Fitting a nanobody to a serine kinase from Eubacteriales

How do you grip a surface where greasy side chains sit beside polar groups and a positive charge? Covering hydrocarbon releases water, but covering a polar group can cost a hydrogen bond. That is the problem posed by this site of helices and loops on a serine kinase from Eubacteriales. All structures and binding effects here are inferred by computation, not observed.

The target sequence, possibly a single domain, is: MASVTIRLNSIGEVKEFNRIAATVPGDVDLHSGRYCVDAKSIMGIFALNLARELTVDSPTLSEEELHKKFAAFLAD

Our starting nanobody is: QVQLVESGGGSVQAGGSLRLSCAASGSPLSDLFTAWFRQAPGKGREGVAVIDDRPNYADAVKGRFTISQDNAKNTLYLQMNSLKPEDTAMYYCAAGTDDTRITGSNFSELMAYWGQGTQVTVSS

A model of the two together, with the target as the first chain:
Amino acid sequence: MASVTIRLNSIGEVKEFNRIAATVPGDVDLHSGRYCVDAKSIMGIFALNLARELTVDSPTLSEEELHKKFAAFLAD
Amino acid sequence: QVQLVESGGGSVQAGGSLRLSCAASGSPLSDLFTAWFRQAPGKGREGVAVIDDRPNYADAVKGRFTISQDNAKNTLYLQMNSLKPEDTAMYYCAAGTDDTRITGSNFSELMAYWGQGTQVTVSS
């Protein structure tokens, strides 16, 4: 299970994140603390507390692939 | 400034249908991120449906409600079928923009523009 840490700072970034997540084979989960949603559901994403760092999990991508896919959102 | 005006609410028996409309002015809907919310008495405001590249729905309404947008009329719609008493609520049209910054923990707080709401009442 690969994971990366991101932030989503605007509605536009949520929309782009959701679009990219839809291109990933298999499940993509988005975590805000203890809460977890399907990253392929934009309604699910908006249900999270987005005003913090988030974690993306993928069972199908390597950590390098996941980092590259979501590079625009990486938390630094 | 963007203004949103809802219409089409009313009372209907369970199993019935209603179509809500949201007329927008001040900006084309195509420039906005638009959504329907609802608020039942004593409850918080919850997201019902959004439209972006494609529609997305809350689990409670999936398969029964359809969000759509007519850009020529600058109007957002919510077709509500197979209505249940638990759908009884004030329904709100809301909009934000892509550059709206996320500073709160709540979906409704991300929406910059709100209509006045239209009441939907579903009796058994």

Numbering runs sequentially along each chain, without an antibody scheme. Substitutions are always in the binder, and each design is built on the current lead, the best so far.

We begin with Tyr57 to Glu in CDR2 and Gly96 to Tyr in CDR3. Tyr57 grazes the target's Met43, while Gly96 has no lasting partner. When both are applied, predicted binding weakens sharply. No reliable complex emerges, so we cannot tell whether the new charge or the new bulk is responsible.

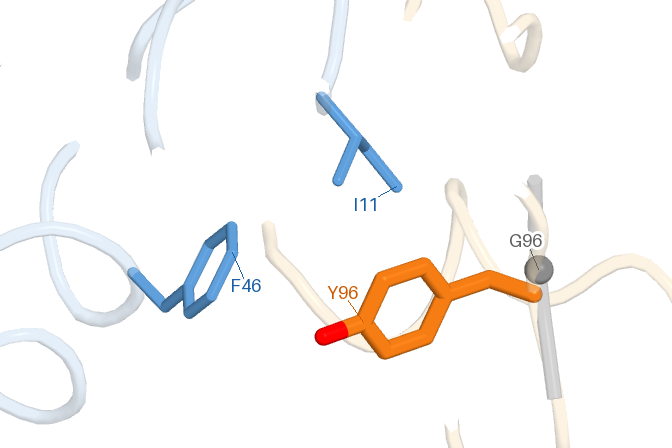
Gly96 to Tyr near target Ile11 and Phe46, with the old side chain gray, the new one orange and target residues blue. Throughout, dashed lines are the polar contacts of just the one model drawn; the text counts only contacts that most of the models share.

Next come Phe33 to Tyr, in CDR1, and Gly96 to Asp. Phe33 rests against the target's Ile11, Lys15 and Phe46, and Gly96 is free. Predicted binding deteriorates severely, and the binder finds no definite placement. Both substitutions bring polar groups near a greasy patch, which may be costly.

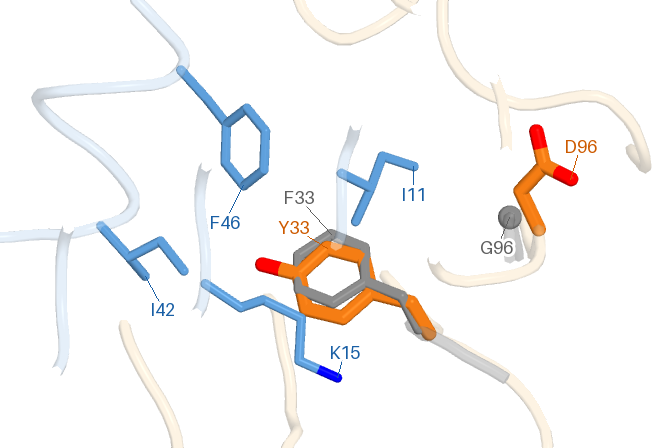
Phe33 to Tyr and Gly96 to Asp, with target Ile11, Lys15, Ile42 and Phe46.

Now take Val50 to Leu in CDR2, with Ser105 to Asp and Phe107 to Ser in CDR3. The original residues meet the target's Met43, Asn49 and Phe46, respectively. Honestly, this looks like a big step backward in the prediction. The docking is uncertain; losing an aromatic partner for Phe46 is one plausible cause among several.

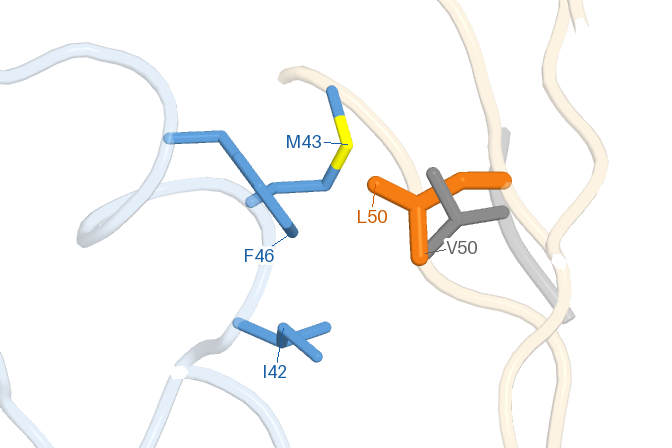
Val50 to Leu, with target Ile42, Met43 and Phe46.

We turn to Gly96 to Tyr, Asp98 to Tyr and Thr103 to Ser, all in CDR3. Gly96 has no partner, and Thr103 brushes target Ala51. Asp98 forms a salt bridge with target Lys15 and backbone hydrogen bonds with Ile11 and Gly12. This set is expected to weaken the complex greatly. Without a trustworthy arrangement, we can only suspect that the added rings crowd the loop.

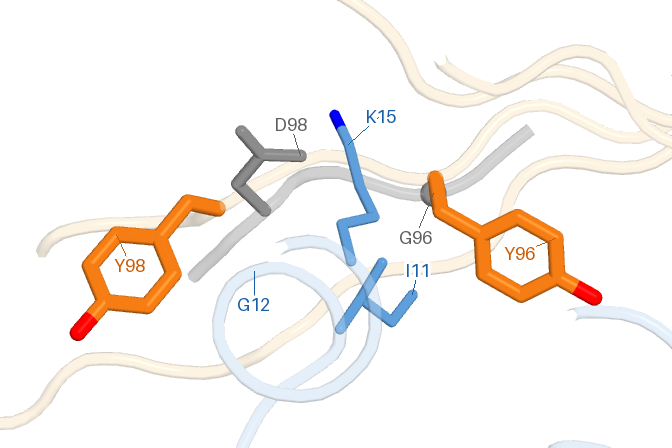
Asp98 to Tyr and Gly96 to Tyr, overlaid on the lead's pose, with target Ile11, Gly12 and Lys15.

Consider Phe33 to Tyr alone, at the ring touching target Ile11, Lys15 and Phe46. This binder is predicted to underperform the current lead badly, with no convincing bound position. The only addition is a hydroxyl, which suggests that this spot lacks either room or a hydrogen-bonding partner for it.

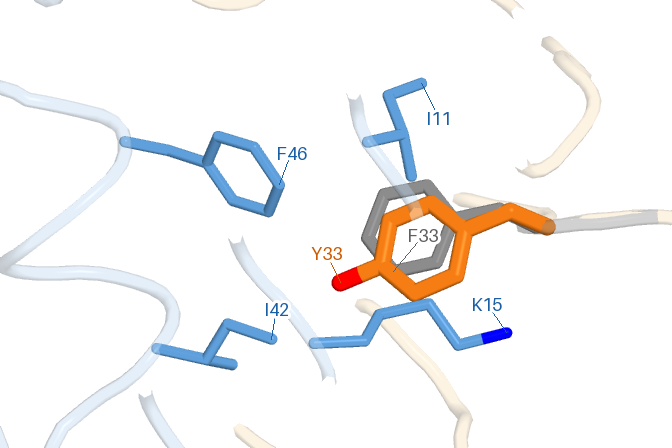
Phe33 to Tyr, with target Ile11, Lys15, Ile42 and Phe46.

Further along CDR3, we have Gly104 to Thr, Ser105 to Tyr and Phe107 to Leu. Gly104 skims target Asn49 and Ala51, Ser105 meets Asn49, and Phe107 meets Phe46. Against the current lead, predicted binding is weaker. Tyr105 and Leu107 keep those partners, Thr104 loses its own, and binder Phe33 reaches target Ile42. Leucine may cover Phe46 less well than a ring does, though nothing isolates that effect.

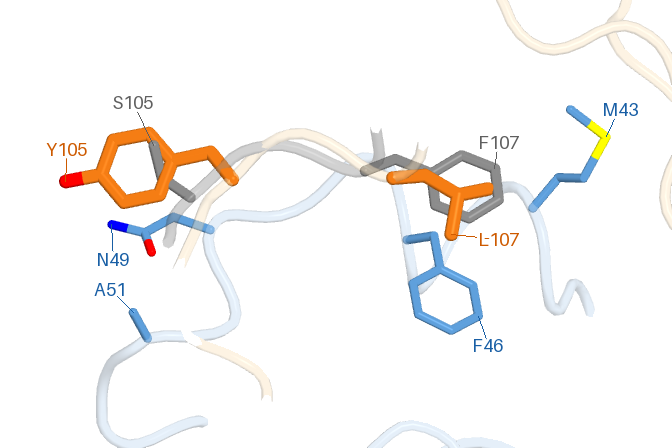
Ser105 to Tyr and Phe107 to Leu, with target Met43, Phe46, Asn49 and Ala51.

Next are Asp98 to Pro and Ser105 to Ile. Asp98 engages target Ile11, Gly12 and Lys15, while Ser105 lies against Asn49. With these substitutions, modelled binding weakens. Ile105 still meets Asn49, but Pro98 retains only the backbone bond to Gly12. In this version of the loop, the lost interactions apparently go uncompensated.

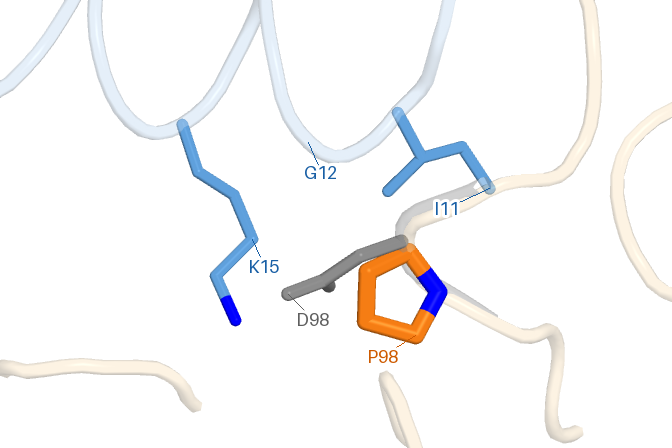
Asp98 to Pro, with target Ile11, Gly12 and Lys15.

Then come Thr100 to Val and Ser105 to Gly. Thr100, in CDR3, touches target Ile11 and bonds to its backbone; Ser105 touches Asn49. Predicted binding holds steady, and we keep the current lead. Val100 preserves both interactions, while Gly105 lets go of Asn49. Neither original hydroxyl seems essential.

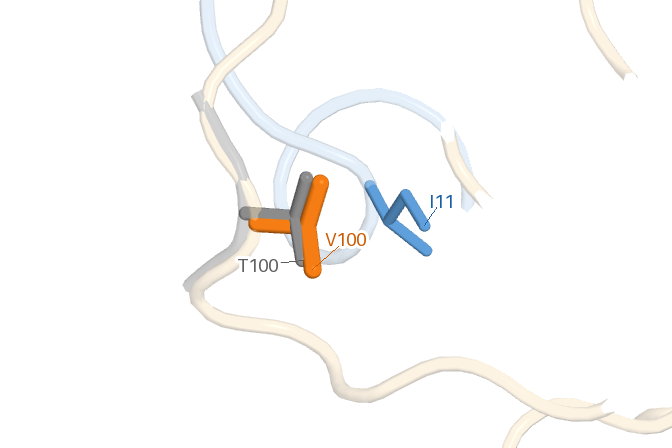
Thr100 to Val, with target Ile11.

Now we combine Asn56 to His, Gly96 to Val and Asp98 to Pro. Asn56, in CDR2, contacts target Ile42 and Met43 and hydrogen-bonds to the Met43 backbone. Gly96 is unengaged, and Asp98 holds Ile11, Gly12 and Lys15. This looks like an improvement in predicted binding, and it becomes the current lead.

His56 keeps both neighbors without the hydrogen bond, Val96 just reaches Ile11, and Pro98 bonds to the backbone of both Ile11 and Gly12. The salt bridges from binder residues 52 and 98 to Lys15 disappear, and Thr100 loses its hold on Ile11. Perhaps a better-shaped loop outweighs those losses, but the credit belongs to the combination.

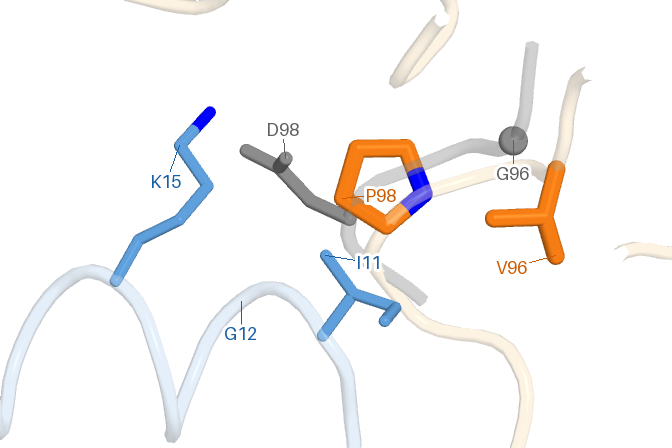
Asp98 to Pro and Gly96 to Val, with target Ile11, Gly12 and Lys15.

Between those CDR3 positions comes Thr97 to Pro, at a residue with no persistent target contact. This is expected to strengthen the complex, and we carry it forward. Pro97 has no target partner either, so contacts do not explain the gain. Proline restricts backbone rotation and may hold the loop in its binding shape.

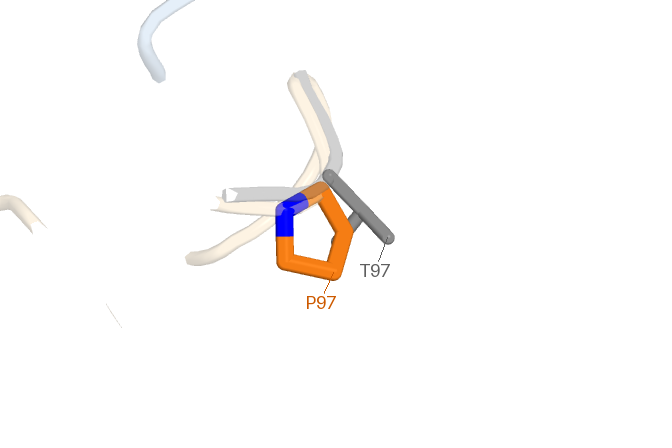
Thr97 to Pro, with no target residue close enough to draw.

Next is Thr100 to Ile, where threonine now only grazes target Asn9, Ser10 and Ile11. This binder is predicted to match the current lead, which stays. Isoleucine makes the same glancing contacts, and binder Pro98 settles against Ile11. Position 100 is probably too peripheral for extra hydrocarbon to matter.

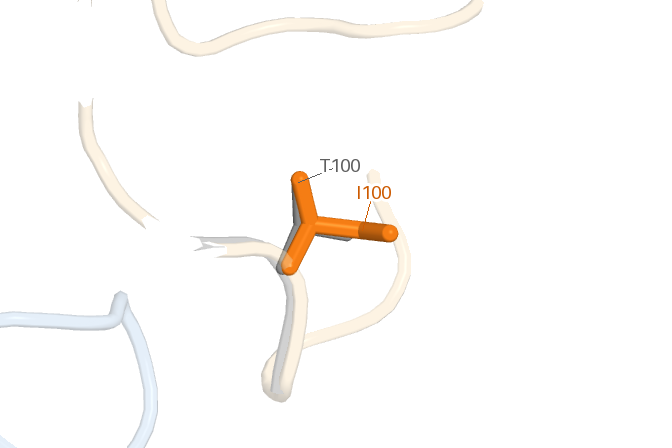
Thr100 to Ile, with no target residue close enough to draw.

We revisit Phe33 to Tyr in this newer background, where the ring touches target Ile11 and Phe46. Compared with the current lead, predicted binding is far weaker. Tyr33 keeps both partners and adds Lys15, while binder Phe107 gains Met43. The contacts alone do not explain the loss; burying the hydroxyl is again a plausible cost.

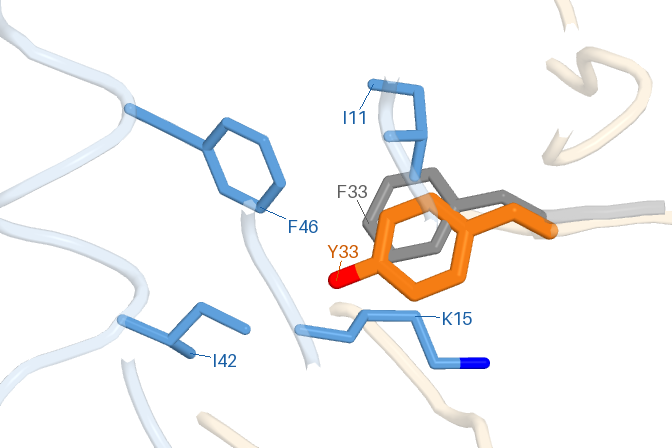
Phe33 to Tyr in the newer background, with target Ile11, Lys15, Ile42 and Phe46.

Now His56 to Asn and Pro98 to Asp restore two starting residues. His56 lies against target Ile42 and Met43, and Pro98 bonds to the Ile11 and Gly12 backbone. When both revert, binding is predicted to weaken. Asn56 hydrogen-bonds to target Ser41 and Met43, and binder Arg54 to target Asn18. Asp98 regains the Lys15 salt bridge but loses the Ile11 bond. The added polar contacts may not repay the cost of shedding water and loosening the loop.

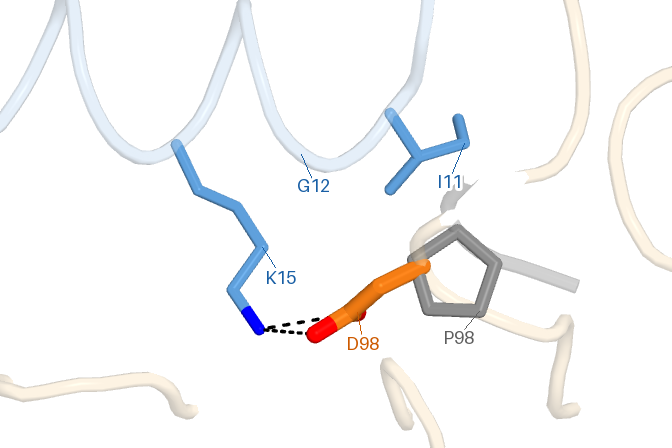
Pro98 to Asp, with target Ile11, Gly12 and Lys15.

Take Val50 to Thr and Phe107 to Tyr, whose original side chains meet target Met43 and Phe46, respectively. Modelled binding deteriorates markedly. Both contacts survive, Tyr107 also reaches Met43, and binder Phe33 meets Lys15. Each substitution puts a hydroxyl against nonpolar surface, so either could carry the penalty.

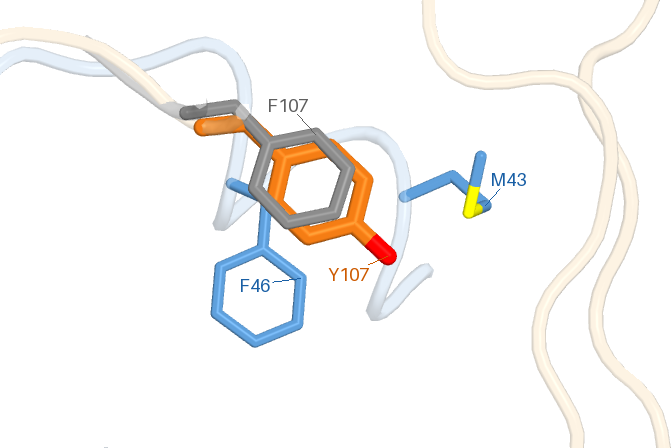
Phe107 to Tyr, with target Met43 and Phe46.

Next come Asp52 to Glu in CDR2, with Pro98 to Arg and Asp99 to Glu in CDR3. Asp52 touches target Lys15, Pro98 bonds to Ile11 and Gly12, and Asp99 brushes Ser10. Frankly, the prediction looks like a major step backward, with no dependable binding geometry. Arginine could both relax the loop and repel Lys15, although the glutamates may contribute.

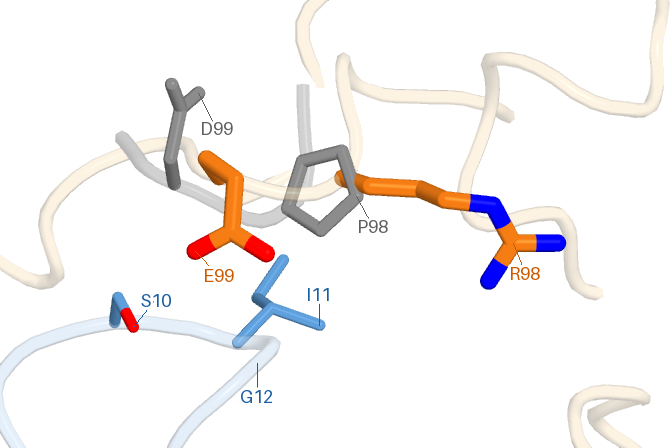
Pro98 to Arg and Asp99 to Glu, with target Ser10, Ile11 and Gly12.

Now consider Pro55 to Gly and Ser105 to Ile. Pro55, in CDR2, has no regular partner, and Ser105 touches target Asn49. The pair is expected to strengthen the complex and becomes the current lead. Gly55 remains unengaged, Ile105 stays against Asn49, and binder Phe33 regains Lys15. Glycine may ease CDR2 into place, or isoleucine may cover more surface. Ile105 also appeared in a weaker design, so we cannot credit it alone.

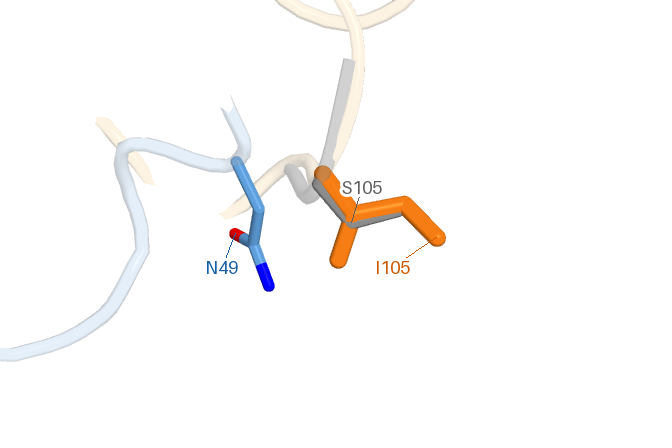
Ser105 to Ile, with target Asn49.

Then we have Pro98 to Asn and Ile105 to Thr. The proline bonds to target Ile11 and Gly12, and the isoleucine meets Asn49. This binder is predicted to fall far short of the current lead. Thr105 keeps Asn49, while Asn98 trades the Ile11 bond for one to Lys15. Binder Thr100 picks up a backbone bond to Ile11, but binder Leu110 loses contact with that residue. The loop seems to shift unfavorably.

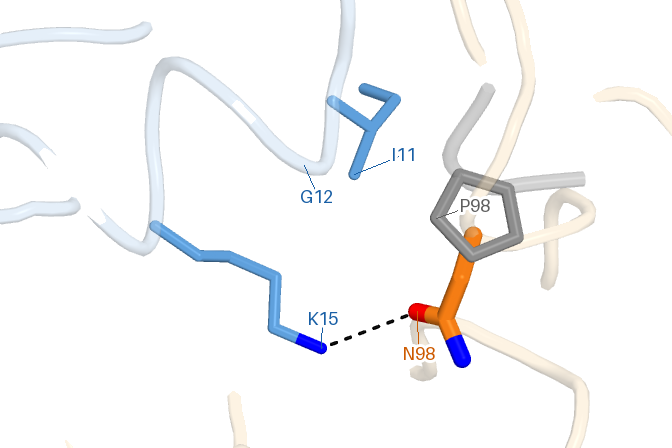
Pro98 to Asn, with target Ile11, Gly12 and Lys15.

We move to Phe33 to Arg, Val96 to Ile and Phe107 to Asn. Phe33 touches target Ile11, Lys15 and Phe46, Val96 now sits against Ile11, and Phe107 meets Phe46. Set against the current lead, predicted binding is much weaker, and no credible complex forms. Replacing both rings with polar groups probably dismantles the hydrophobic center, leaving the effect of Ile96 unknown.

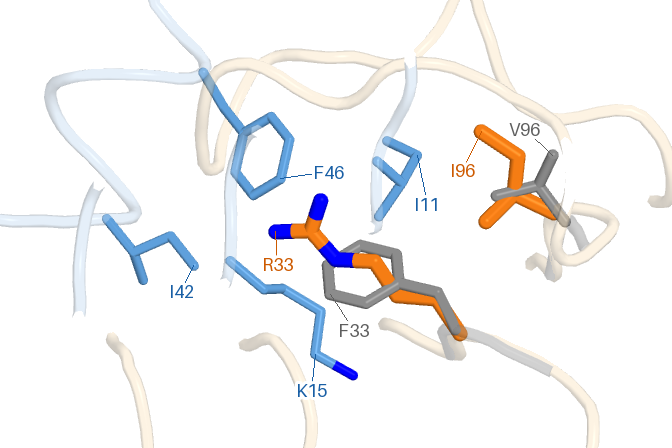
Phe33 to Arg and Val96 to Ile, overlaid on the lead's pose, with target Ile11, Lys15, Ile42 and Phe46.

The best design therefore carries Gly55, His56, Val96, Pro97, Pro98 and Ile105. It is predicted to bind far better than the starting nanobody, with a confidently modelled interface.

Its sequence is: QVQLVESGGGSVQAGGSLRLSCAASGSPLSDLFTAWFRQAPGKGREGVAVIDDRGHYADAVKGRFTISQDNAKNTLYLQMNSLKPEDTAMYYCAAVPPDTRITGINFSELMAYWGQGTQVTVSS

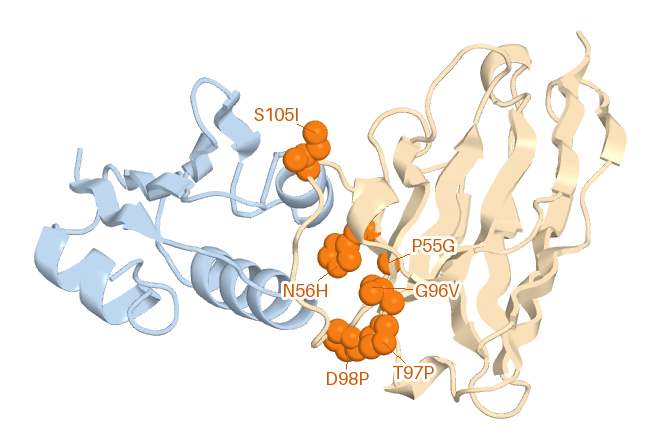
The final complex, with the target pale blue, the binder pale orange and side chains that differ from the start as orange spheres.

So what does this target want? The predictions favor a nonpolar center, with binder Phe33, Val96, Phe107 and Leu110 covering target Ile11 and Phe46. Beside it, binder Val50 meets Met43 and His56 meets Ile42. They also favor a CDR3 that pairs with the target's backbone, through Pro98 at Ile11 and Gly12 and through Ile102 at Asn9, supported by proline at 97. Ile102 also touches target Ser10 and Leu50, although it and Leu110 are never varied. At the edge, binder position 100 tolerates valine or isoleucine, and Ile105 beside target Asn49 is favored in company with Gly55.

The predictions argue most clearly against a hydroxyl on the ring at binder position 33. Less directly, they discourage polar replacements at 50 and 107, tyrosine or aspartate at 96, and giving up Pro98 in the remodelled loop for a polar contact with target Lys15.